Antibody Fv design against YafY

A tryptophan in a loop is the most distinctive residue of this site on YafY, a putative DNA-binding transcriptional regulator from Nocardioidaceae. The rest of the site includes strands bearing aromatic side chains and an isoleucine, along with several arginines and glutamates. The binder is an antibody Fv. All structures and binding effects described here are computed, and none has been measured.

Target sequence: MDVVVNEARLNRTVLLTARESDGSTETREVEPYSIRPGAAGKPDRLFAYCLQRASIRSWHLVNLISAEATGNPFEPRWAVEL

Starting design: VH: EVQLVESGGGLVQPGRSLRLSCAASGFTFSKHMMHWVRQVPGKGLEWVSGINSKGSIIGYVKSVKGRFTISRDNAKNSLYLQMNSLRAEDTALYYCVKMGPSPESLLRSTSWGQGTLVTVSS VL: DIQMTQSPSTLSASVGDRVTITCRASQSVDDFAAWYQQKPGKAPKFLIYKASSLNRGTPSRFSGSGDGTEFSLTISSLQPDDFATYYCLEPVSERLTFGQGTKVEIK

Structure prediction before any mutation:
Amino acid sequence: MDVVVNEARLNRTVLLTARESDGSTETREVEPYSIRPGAAGKPDRLFAYCLQRASIRSWHLVNLISAEATGNPFEPRWAVEL
Amino acid sequence: EVQLVESGGGLVQPGRSLRLSCAASGFTFSKHMMHWVRQVPGKGLEWVSGINSKGSIIGYVKSVKGRFTISRDNAKNSLYLQMNSLRAEDTALYYCVKMGPSPESLLRSTSWGQGTLVTVSS
Amino acid sequence: DIQMTQSPSTLSASVGDRVTITCRASQSVDDFAAWYQQKPGKAPKFLIYKASSLNRGTPSRFSGSGDGTEFSLTISSLQPDDFATYYCLEPVSERLTFGQGTKVEIK
């Protein structure tokens, strides 16, 4: 999570590796924006723009495996609140 | 109370131009992504254009790209749509749409104006 | 581009009926589907976000479900105020993508 926060504050993308609901592991380049509490009993969620899908996604934090800095800049679509 | 008031619609001939305005109040305009969405009377909704809070990321539906220009003036709390080279198929009610200020609140905080009618006819 | 396909296009029902409207996305939108209600001459009114969460002011007879590509809106007991056109929407791409609408008419 430190990498996600630090790179987001610099307006740089992150390679995010996470476990998907089908049990597979996927890596995506993302523009990170916020972390929010889940609904009652649900894990906290990271909200980010996924470049491969060209859309917003969220990830439960408990499913995140790793984050790697890319050095690639992004123009924020929304305020970064990390 | 959030208010979005569109203006600038009217009857125009094909090939002419109109400039739509949307006056916003009741929220911090400069923090919100804005959209124009149109609706042919009796038909469904079609996204036309969007602009981020800073005005640095802009998108258009293919049918209007190159003819329409979205802009915003955050000091005046106003959104604009310059519509050039108007065609009959641009005839619609045009809505100004406010999005929430963040990805997770996009869906919760959406507000719509009442619309301004654009009629393009010979 | 994402496509949102609603079914049915028109639905005839009586006050008190349970009605269900479905929406299919051409690719997964996670749980980021929304539902809007529109009456003639009025702007669309926001009902449900994140597939199943009721917007403040939405009557409890409205419920939503689904994730991924399949979503539904259910009205448990139709009221006179509910005769309207309903749209599903995804806002997660660079644009807003609407379903074509479902008109709920009085039988």

Binder residues carry the prefix H: (heavy chain) or L: (light chain), and target residues have none. Numbering is sequential along each chain and follows no antibody scheme. At the start, CDR-H2 lies along the loop from Glu75 to Arg77, while H:Met33, H:Pro103 and H:Leu106 gather around Trp78. CDR-L1 and CDR-L3 meet the strand that carries Ile56. Each variant is made from and compared with the working design, meaning the best one so far.

1. L:Phe32Leu + L:Glu94Lys changes a CDR-L1 ring that rests on Phe47, Ile56 and Arg57, and a CDR-L3 glutamate that hydrogen-bonds to Tyr49. The pair is predicted to weaken binding and is dropped. The leucine only grazes Ile56, and the lysine brushes Tyr49 and Ala54 without the hydrogen bond. Poorer coverage of the hydrophobic patch is a likely cause, although the two effects cannot be separated.

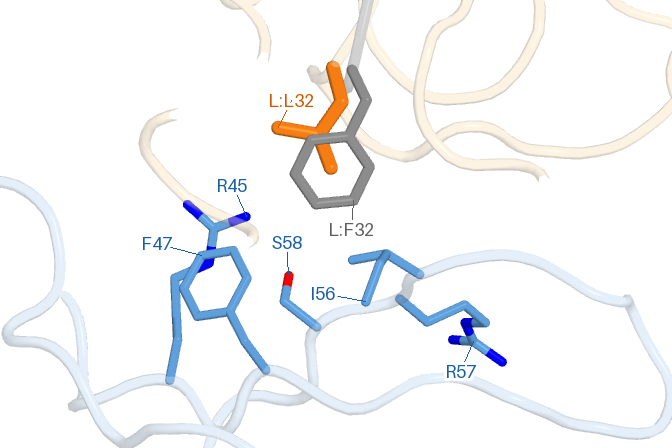
L:Phe32Leu, with the old side chain in gray, the new one in orange, and the target's Arg45, Phe47, Ile56, Arg57 and Ser58 in blue. Each close-up shows one of several predicted models, with close polar atoms joined by dashes; the description keeps to bonds found in a majority of the models.

2. H:Ser102Ile enlarges a CDR-H3 residue that only just reaches Trp78. Predicted binding is about the same, so the serine stays. The isoleucine lies against Glu81 and L:Glu94 gains contact with Arg77, but the backbone of L:Ser28 loses its hydrogen bond to Arg53. These changes may offset one another.

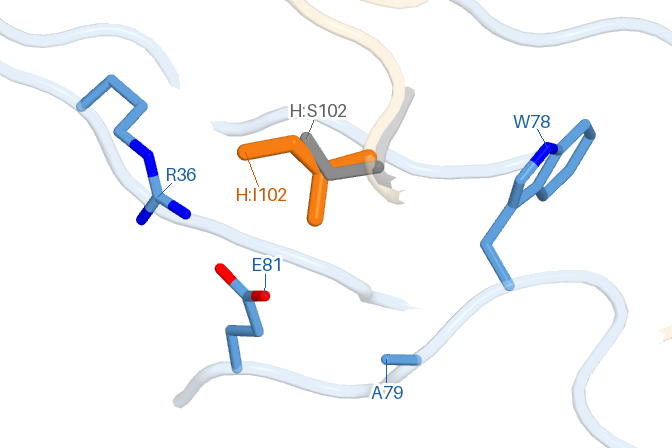
H:Ser102Ile with the target's Arg36, Trp78, Ala79 and Glu81.

3. H:Glu104Gly + L:Val92Thr alters both CDR3 loops. The glutamate hydrogen-bonds to Ser34, touches Phe47 and forms a salt bridge with Arg36, while sitting near the like charge of Glu81. The valine lies against Ser55 and Ile56 and shares a backbone hydrogen bond with Ile56. Together the substitutions are predicted to strengthen binding, and this variant becomes the working design. Threonine keeps the valine's contacts, whereas glycine gives up nearly all of the glutamate's. H:Pro101 gains a backbone hydrogen bond with Ala79, H:Met33 and H:Asn52 reach Arg77, and L:Glu94 loses its bond to Tyr49. Relief of charge repulsion and a more flexible CDR-H3 may outweigh the lost salt bridge, but neither substitution is tested alone.

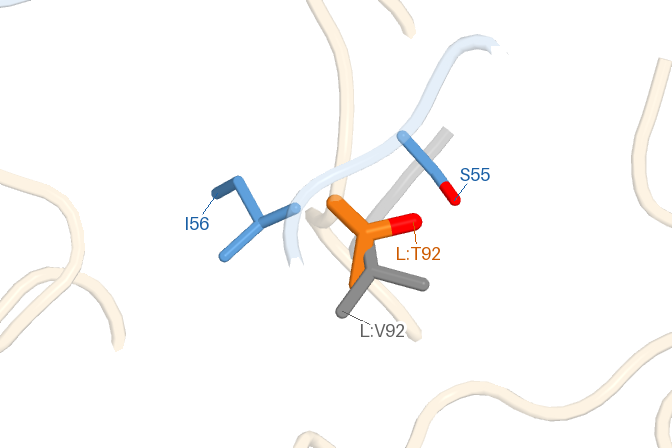
L:Val92Thr beside the target's Ser55 and Ile56.

4. L:Pro91Arg + L:Thr92Asn replaces neighbors in CDR-L3. The proline lightly touches Ile56 and Trp78, and the threonine holds against Ser55 and Ile56. The variant is predicted to weaken binding greatly and is discarded. Arginine makes no more contact than proline. Asparagine still meets Ser55 and bonds to the backbone of Ala54, but loses both the packing and the backbone bond with Ile56. That loss may matter more than the contacts gained by L:Phe32 with Arg57 and L:Ser93 with Tyr49.

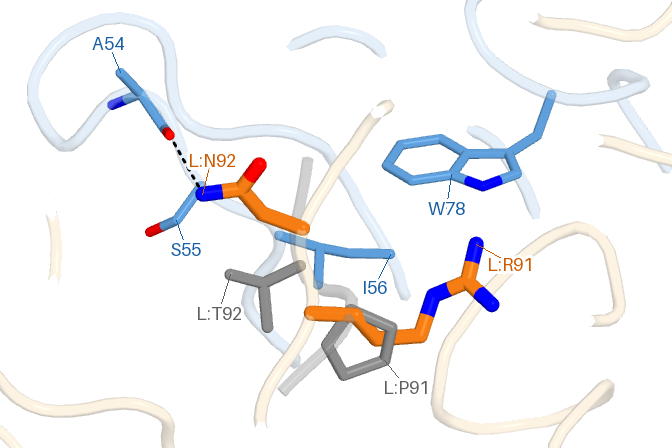
L:Pro91Arg + L:Thr92Asn with the target's Ala54, Ser55, Ile56 and Trp78.

5. L:Asp30Trp replaces a CDR-L1 aspartate that forms a salt bridge with Arg53, leans on Arg57 and hydrogen-bonds to the backbone of Ser58. A large weakening of binding is predicted, and the aspartate is retained. Tryptophan spreads over Arg53, Ile56 and Arg57 but makes neither polar interaction. L:Thr92 also loses its packing against Ile56, and H:Lys54 its salt bridge with Glu75. This arginine-rich edge seems better served by a small acid than by a broad ring.

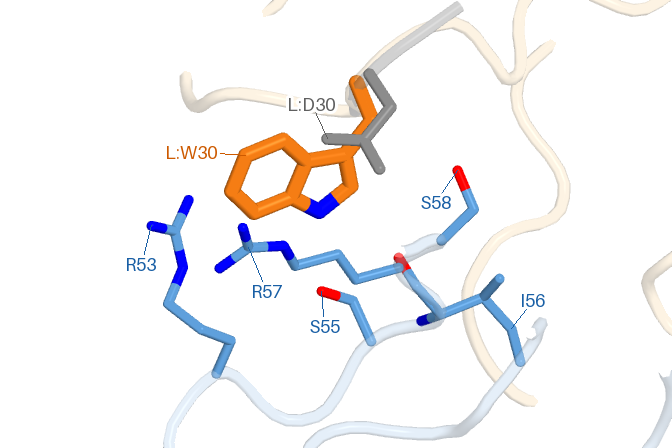
L:Asp30Trp among the target's Arg53, Ser55, Ile56, Arg57 and Ser58.

6. L:Thr92Ile puts a larger, nonpolar side chain where threonine meets Ser55 and Ile56. It is predicted to weaken binding and is not kept. The backbone bond and the Ser55 contact survive, but the packing against Ile56 does not. Since valine and threonine both make that contact, isoleucine may be too long to sit the same way.

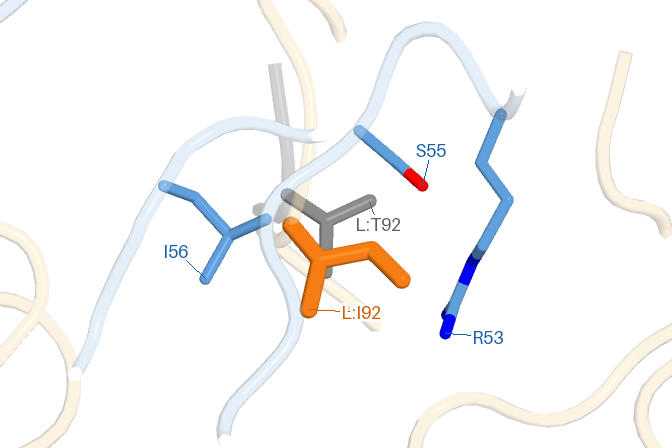
L:Thr92Ile with the target's Arg53, Ser55 and Ile56.

7. H:Pro103Thr + L:Phe32Asn makes two hydrophobic positions more polar. The CDR-H3 proline nestles among Tyr33, Phe47, Ile56 and Trp78, and the phenylalanine covers Phe47 and Ile56. This pair is predicted to weaken binding severely, so the working design stands. The complex cannot be modelled with confidence, leaving the new contacts unknown. Removing nonpolar cover from the same patch with both chains at once is a plausible cause.

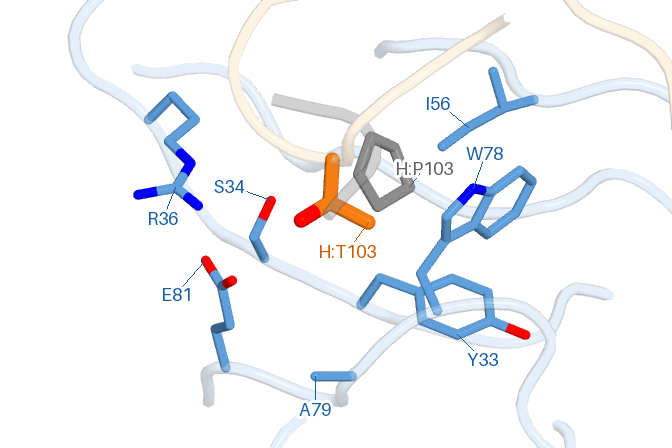
H:Pro103Thr with target residues including Tyr33, Ser34, Ile56 and Trp78.

8. H:Pro101Tyr changes the CDR-H3 residue whose backbone bonds to that of Ala79. The substitution is predicted to weaken binding, and proline stays. Tyrosine keeps the bond, and L:Lys50 is no longer close to the like charge of Arg45, so the contacts do not explain the result. Proline may help by restraining the loop.

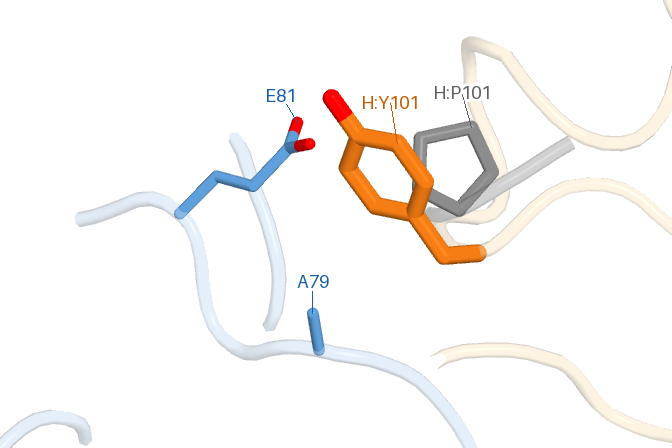
H:Pro101Tyr near the target's Ala79 and Glu81.

9. L:Pro91Tyr places an aromatic ring where proline skims Ile56 and Trp78. Little change in binding is predicted, and the variant is set aside. Tyrosine finds no lasting contact with the target. L:Phe32 gains contact with Arg57, while the links from H:Lys54 to Glu75 and H:Pro103 to Tyr33 lapse, as does the H:Ser102 hydrogen bond to Glu81. The side chain here appears to contribute little directly.

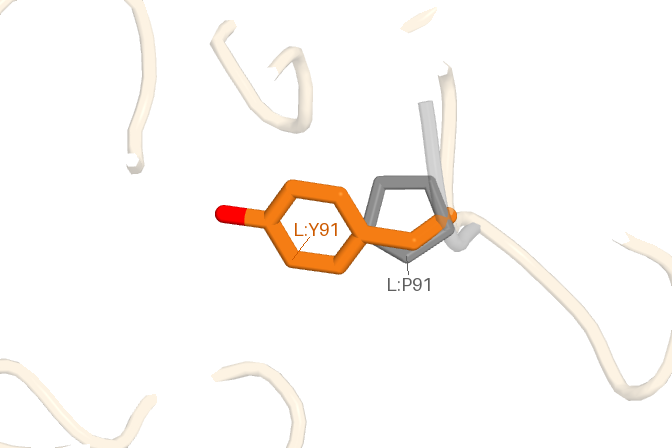
L:Pro91Tyr, with no target residue near enough to draw.

10. L:Thr92Asn, this time alone, replaces the threonine that sits against Ser55 and Ile56 and pairs with the Ile56 backbone. It is predicted to weaken binding greatly and is rejected. Asparagine only brushes Ser55 and Trp78, and the backbone bond is gone. The heavy chain also loses contacts with Arg77 and Phe47. This substitution could therefore account for variant 4 by itself. Valine, threonine and isoleucine are all beta-branched and all keep the bond, which suggests that their preference for an extended backbone helps them pair with the strand.

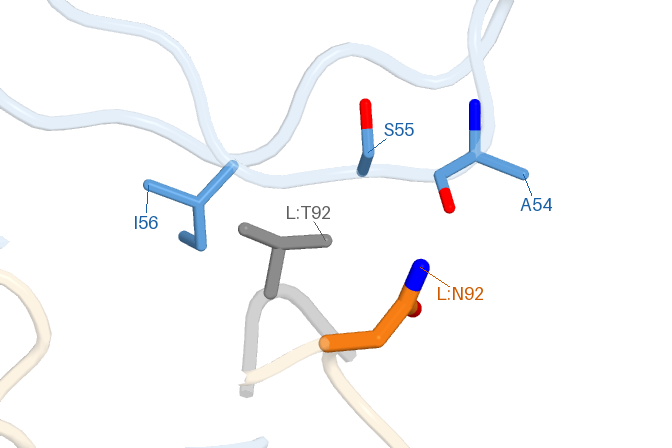
L:Thr92Asn beside the target's Ala54, Ser55 and Ile56.

11. L:Glu94Gly removes a CDR-L3 side chain that forms a salt bridge with Arg77 in the working design. The change is predicted to strengthen binding and is carried forward. Glycine makes only a faint contact with Trp78, and H:Met33 loses touch with Arg77, so no new contact accounts for the gain. Less crowding near the target loop or greater backbone freedom may be worth more than the salt bridge.

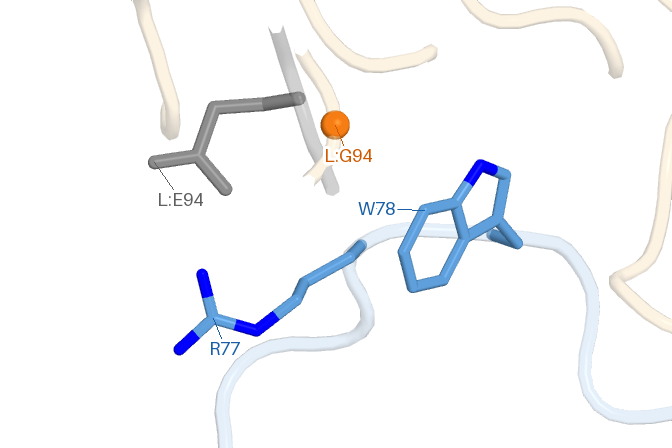
L:Glu94Gly with the target's Arg77 and Trp78.

12. H:Ser102Gly + L:Asp30Leu replaces two polar residues. The serine now touches and hydrogen-bonds to Glu81, while the aspartate lies against Arg57 and bonds to the backbone and side chain of Ser58. Binding is predicted to weaken, and neither substitution is kept. Glycine makes only marginal contacts, and leucine trades the hydrogen bonds for contact with Phe47, Ile56 and Arg57. Salt bridges to Arg45 and Glu75 disappear, along with the packing of L:Thr92 against Ile56. As in variant 5, added nonpolar contact seems a poor exchange for the aspartate's bonds, although the glycine may share the cost.

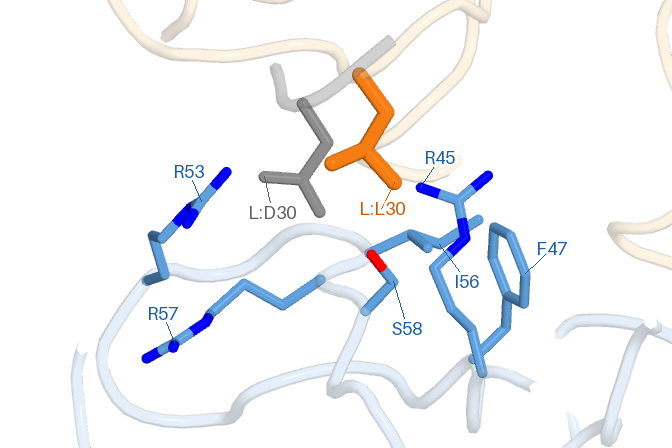
L:Asp30Leu with the target's Arg45, Phe47, Ile56, Arg57, Ser58 and Arg53.

13. L:Phe32Met swaps the ring over Phe47 and Ile56 for a flexible, unbranched side chain. The substitution is predicted to strengthen binding and joins the working design. Methionine covers the same residues. In CDR-H3, the backbone of H:Pro103 gains a hydrogen bond to Ser34, and H:Ser102 settles against Ala79 while losing its bond to Glu81. Methionine may offer reach that the leucine of variant 1 lacks, while giving CDR-H3 more room to adjust than a rigid ring does.

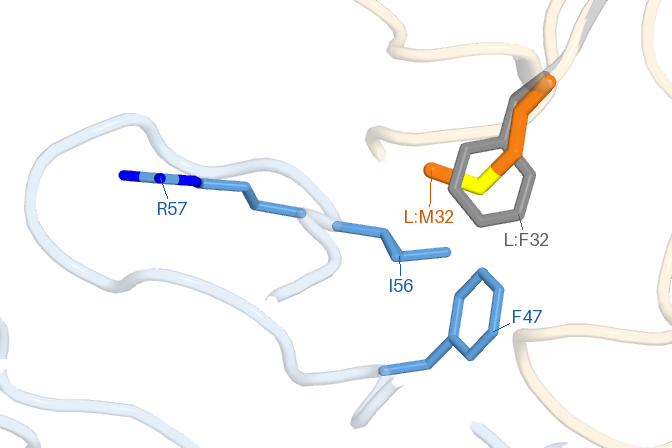
L:Phe32Met with the target's Phe47, Ile56 and Arg57.

14. H:Pro103Val + H:Gly104Phe alters adjacent CDR-H3 residues. The proline touches Tyr33, Ile56 and Trp78 and bonds through its backbone to Ser34, and the glycine grazes Ser34, Arg36 and Phe47. The pair is predicted to weaken binding, leaving the working design in place. Valine keeps the nonpolar contacts and adds Phe47, and phenylalanine rests on Arg36. However, the loop loses its hydrogen bonds to Ser34, Arg36 and the Ala79 backbone (from H:Pro103, H:Ser105 and H:Ser102), while regaining the bond to Glu81. A change in loop shape is the likely cost, and either substitution could cause it.

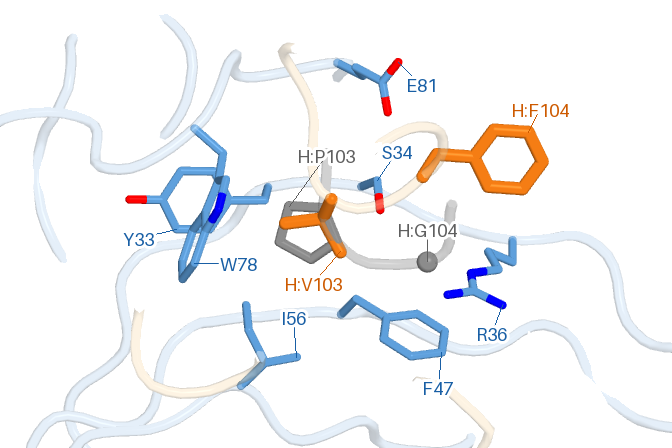
H:Pro103Val + H:Gly104Phe with target residues including Tyr33, Ser34, Arg36, Phe47 and Trp78.

15. H:Met99Leu changes a CDR-H3 residue that has no persistent contact with the target. Predicted binding is essentially unchanged, and methionine remains. Leucine also stays clear of the target, consistent with a conservative swap outside the contact surface.

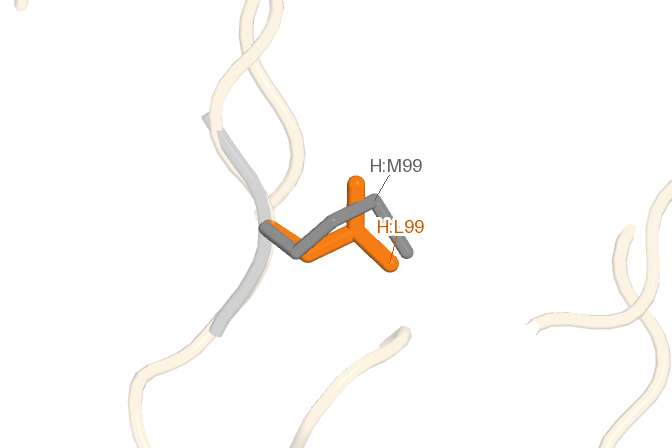
H:Met99Leu, with no target residue close enough to show.

16. L:Ser93Gly trims a CDR-L3 serine in glancing contact with Tyr49, Ala54, Ser55 and Trp78. It is predicted to leave binding much as it is and is not adopted. Glycine still skims Ala54 and Ser55, and the serine's hydroxyl probably adds little.

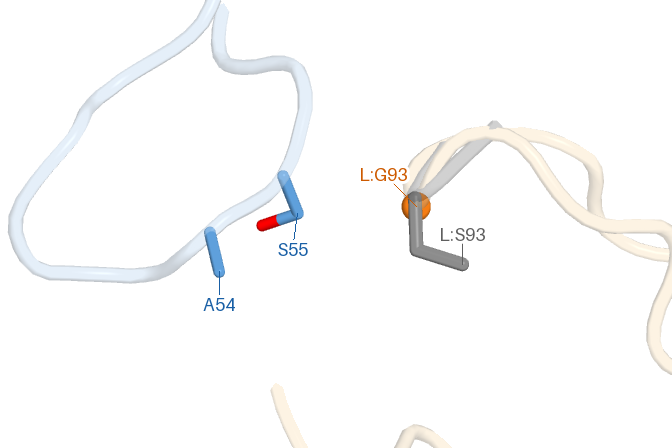
L:Ser93Gly near the target's Ala54 and Ser55.

17. H:Ser53Gly removes a CDR-H2 side chain that does not consistently reach the target. No appreciable change in binding is predicted, so serine is kept. Glycine makes no stable contact either. H:Met33 regains contact with Arg77 and H:Ser102 loses its packing against Ala79, shifts that may cancel.

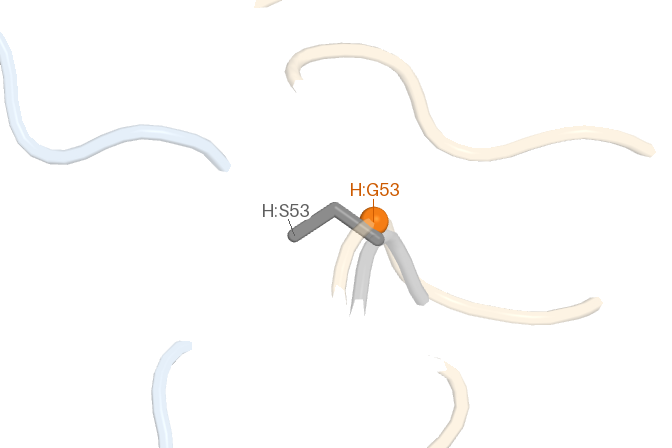
H:Ser53Gly, with no target residue within drawing range.

18. H:Ile57Leu + H:Leu106Gly changes a CDR-H2 residue lying against Glu75 and Arg77 and a CDR-H3 residue lying against Trp78. The variant is predicted to weaken binding sharply and is dropped. H:Leu57 preserves the isoleucine's contacts, but H:Gly106 no longer holds Trp78. The hydrogen bonds of CDR-H3 also rearrange: the H:Gly104 backbone takes over Ser34 and Arg36, and H:Ser102 switches from Ala79 to Glu81. Losing the leucine beside Trp78 is the more likely cause, though no variant isolates it.

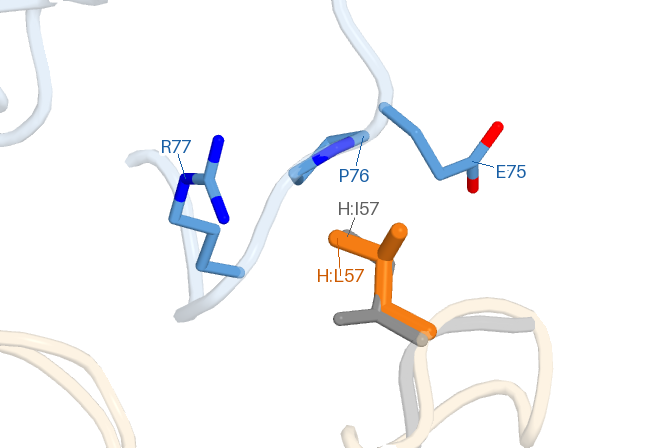
H:Ile57Leu with the target's Glu75, Pro76 and Arg77.

The best design overall is variant 13, which carries H:Glu104Gly + L:Phe32Met + L:Val92Thr + L:Glu94Gly. It is predicted to bind far more strongly than the starting design, and its interface is modelled with confidence.

Final design: VH: EVQLVESGGGLVQPGRSLRLSCAASGFTFSKHMMHWVRQVPGKGLEWVSGINSKGSIIGYVKSVKGRFTISRDNAKNSLYLQMNSLRAEDTALYYCVKMGPSPGSLLRSTSWGQGTLVTVSS VL: DIQMTQSPSTLSASVGDRVTITCRASQSVDDMAAWYQQKPGKAPKFLIYKASSLNRGTPSRFSGSGDGTEFSLTISSLQPDDFATYYCLEPTSGRLTFGQGTKVEIK

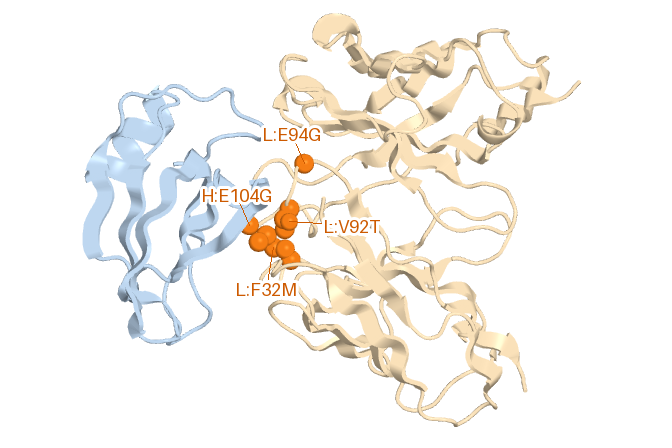
The final complex, with the target in pale blue, the binder in pale orange and the side chains that differ from the start as orange spheres.

The predictions favor a binder that covers Trp78 and the patch formed by Tyr33, Phe47 and Ile56 with nonpolar side chains. H:Met33, H:Pro103 and H:Leu106 surround the tryptophan, and a flexible methionine is preferred to phenylalanine at L:32, over Phe47 and Ile56. L:92 calls for a small beta-branched residue such as threonine, which both touches Ile56 and pairs with its backbone.

Around this core, the predictions favor short polar side chains: L:Asp30 at Ser58, L:Asp31 at Arg45, H:Ser102 at Ala79 and H:Ser105 at Arg36. H:Asn52, H:Ser56 and H:Ile57 hold the loop from Glu75 to Arg77, although they, like L:Asp31 and H:Ser105, are never tested alone. Proline is preferred to tyrosine at H:101. Glycine is favored over glutamate at L:94 and, as part of a pair, at H:104, so a salt bridge to a target arginine is not always worth keeping. The changes to avoid are asparagine or isoleucine at L:92 and bulky hydrophobic residues at L:30. On the evidence of paired substitutions, the predictions also argue against polar residues at H:103 and L:32, added bulk at H:103 and H:104, and removing the side chain of H:Leu106.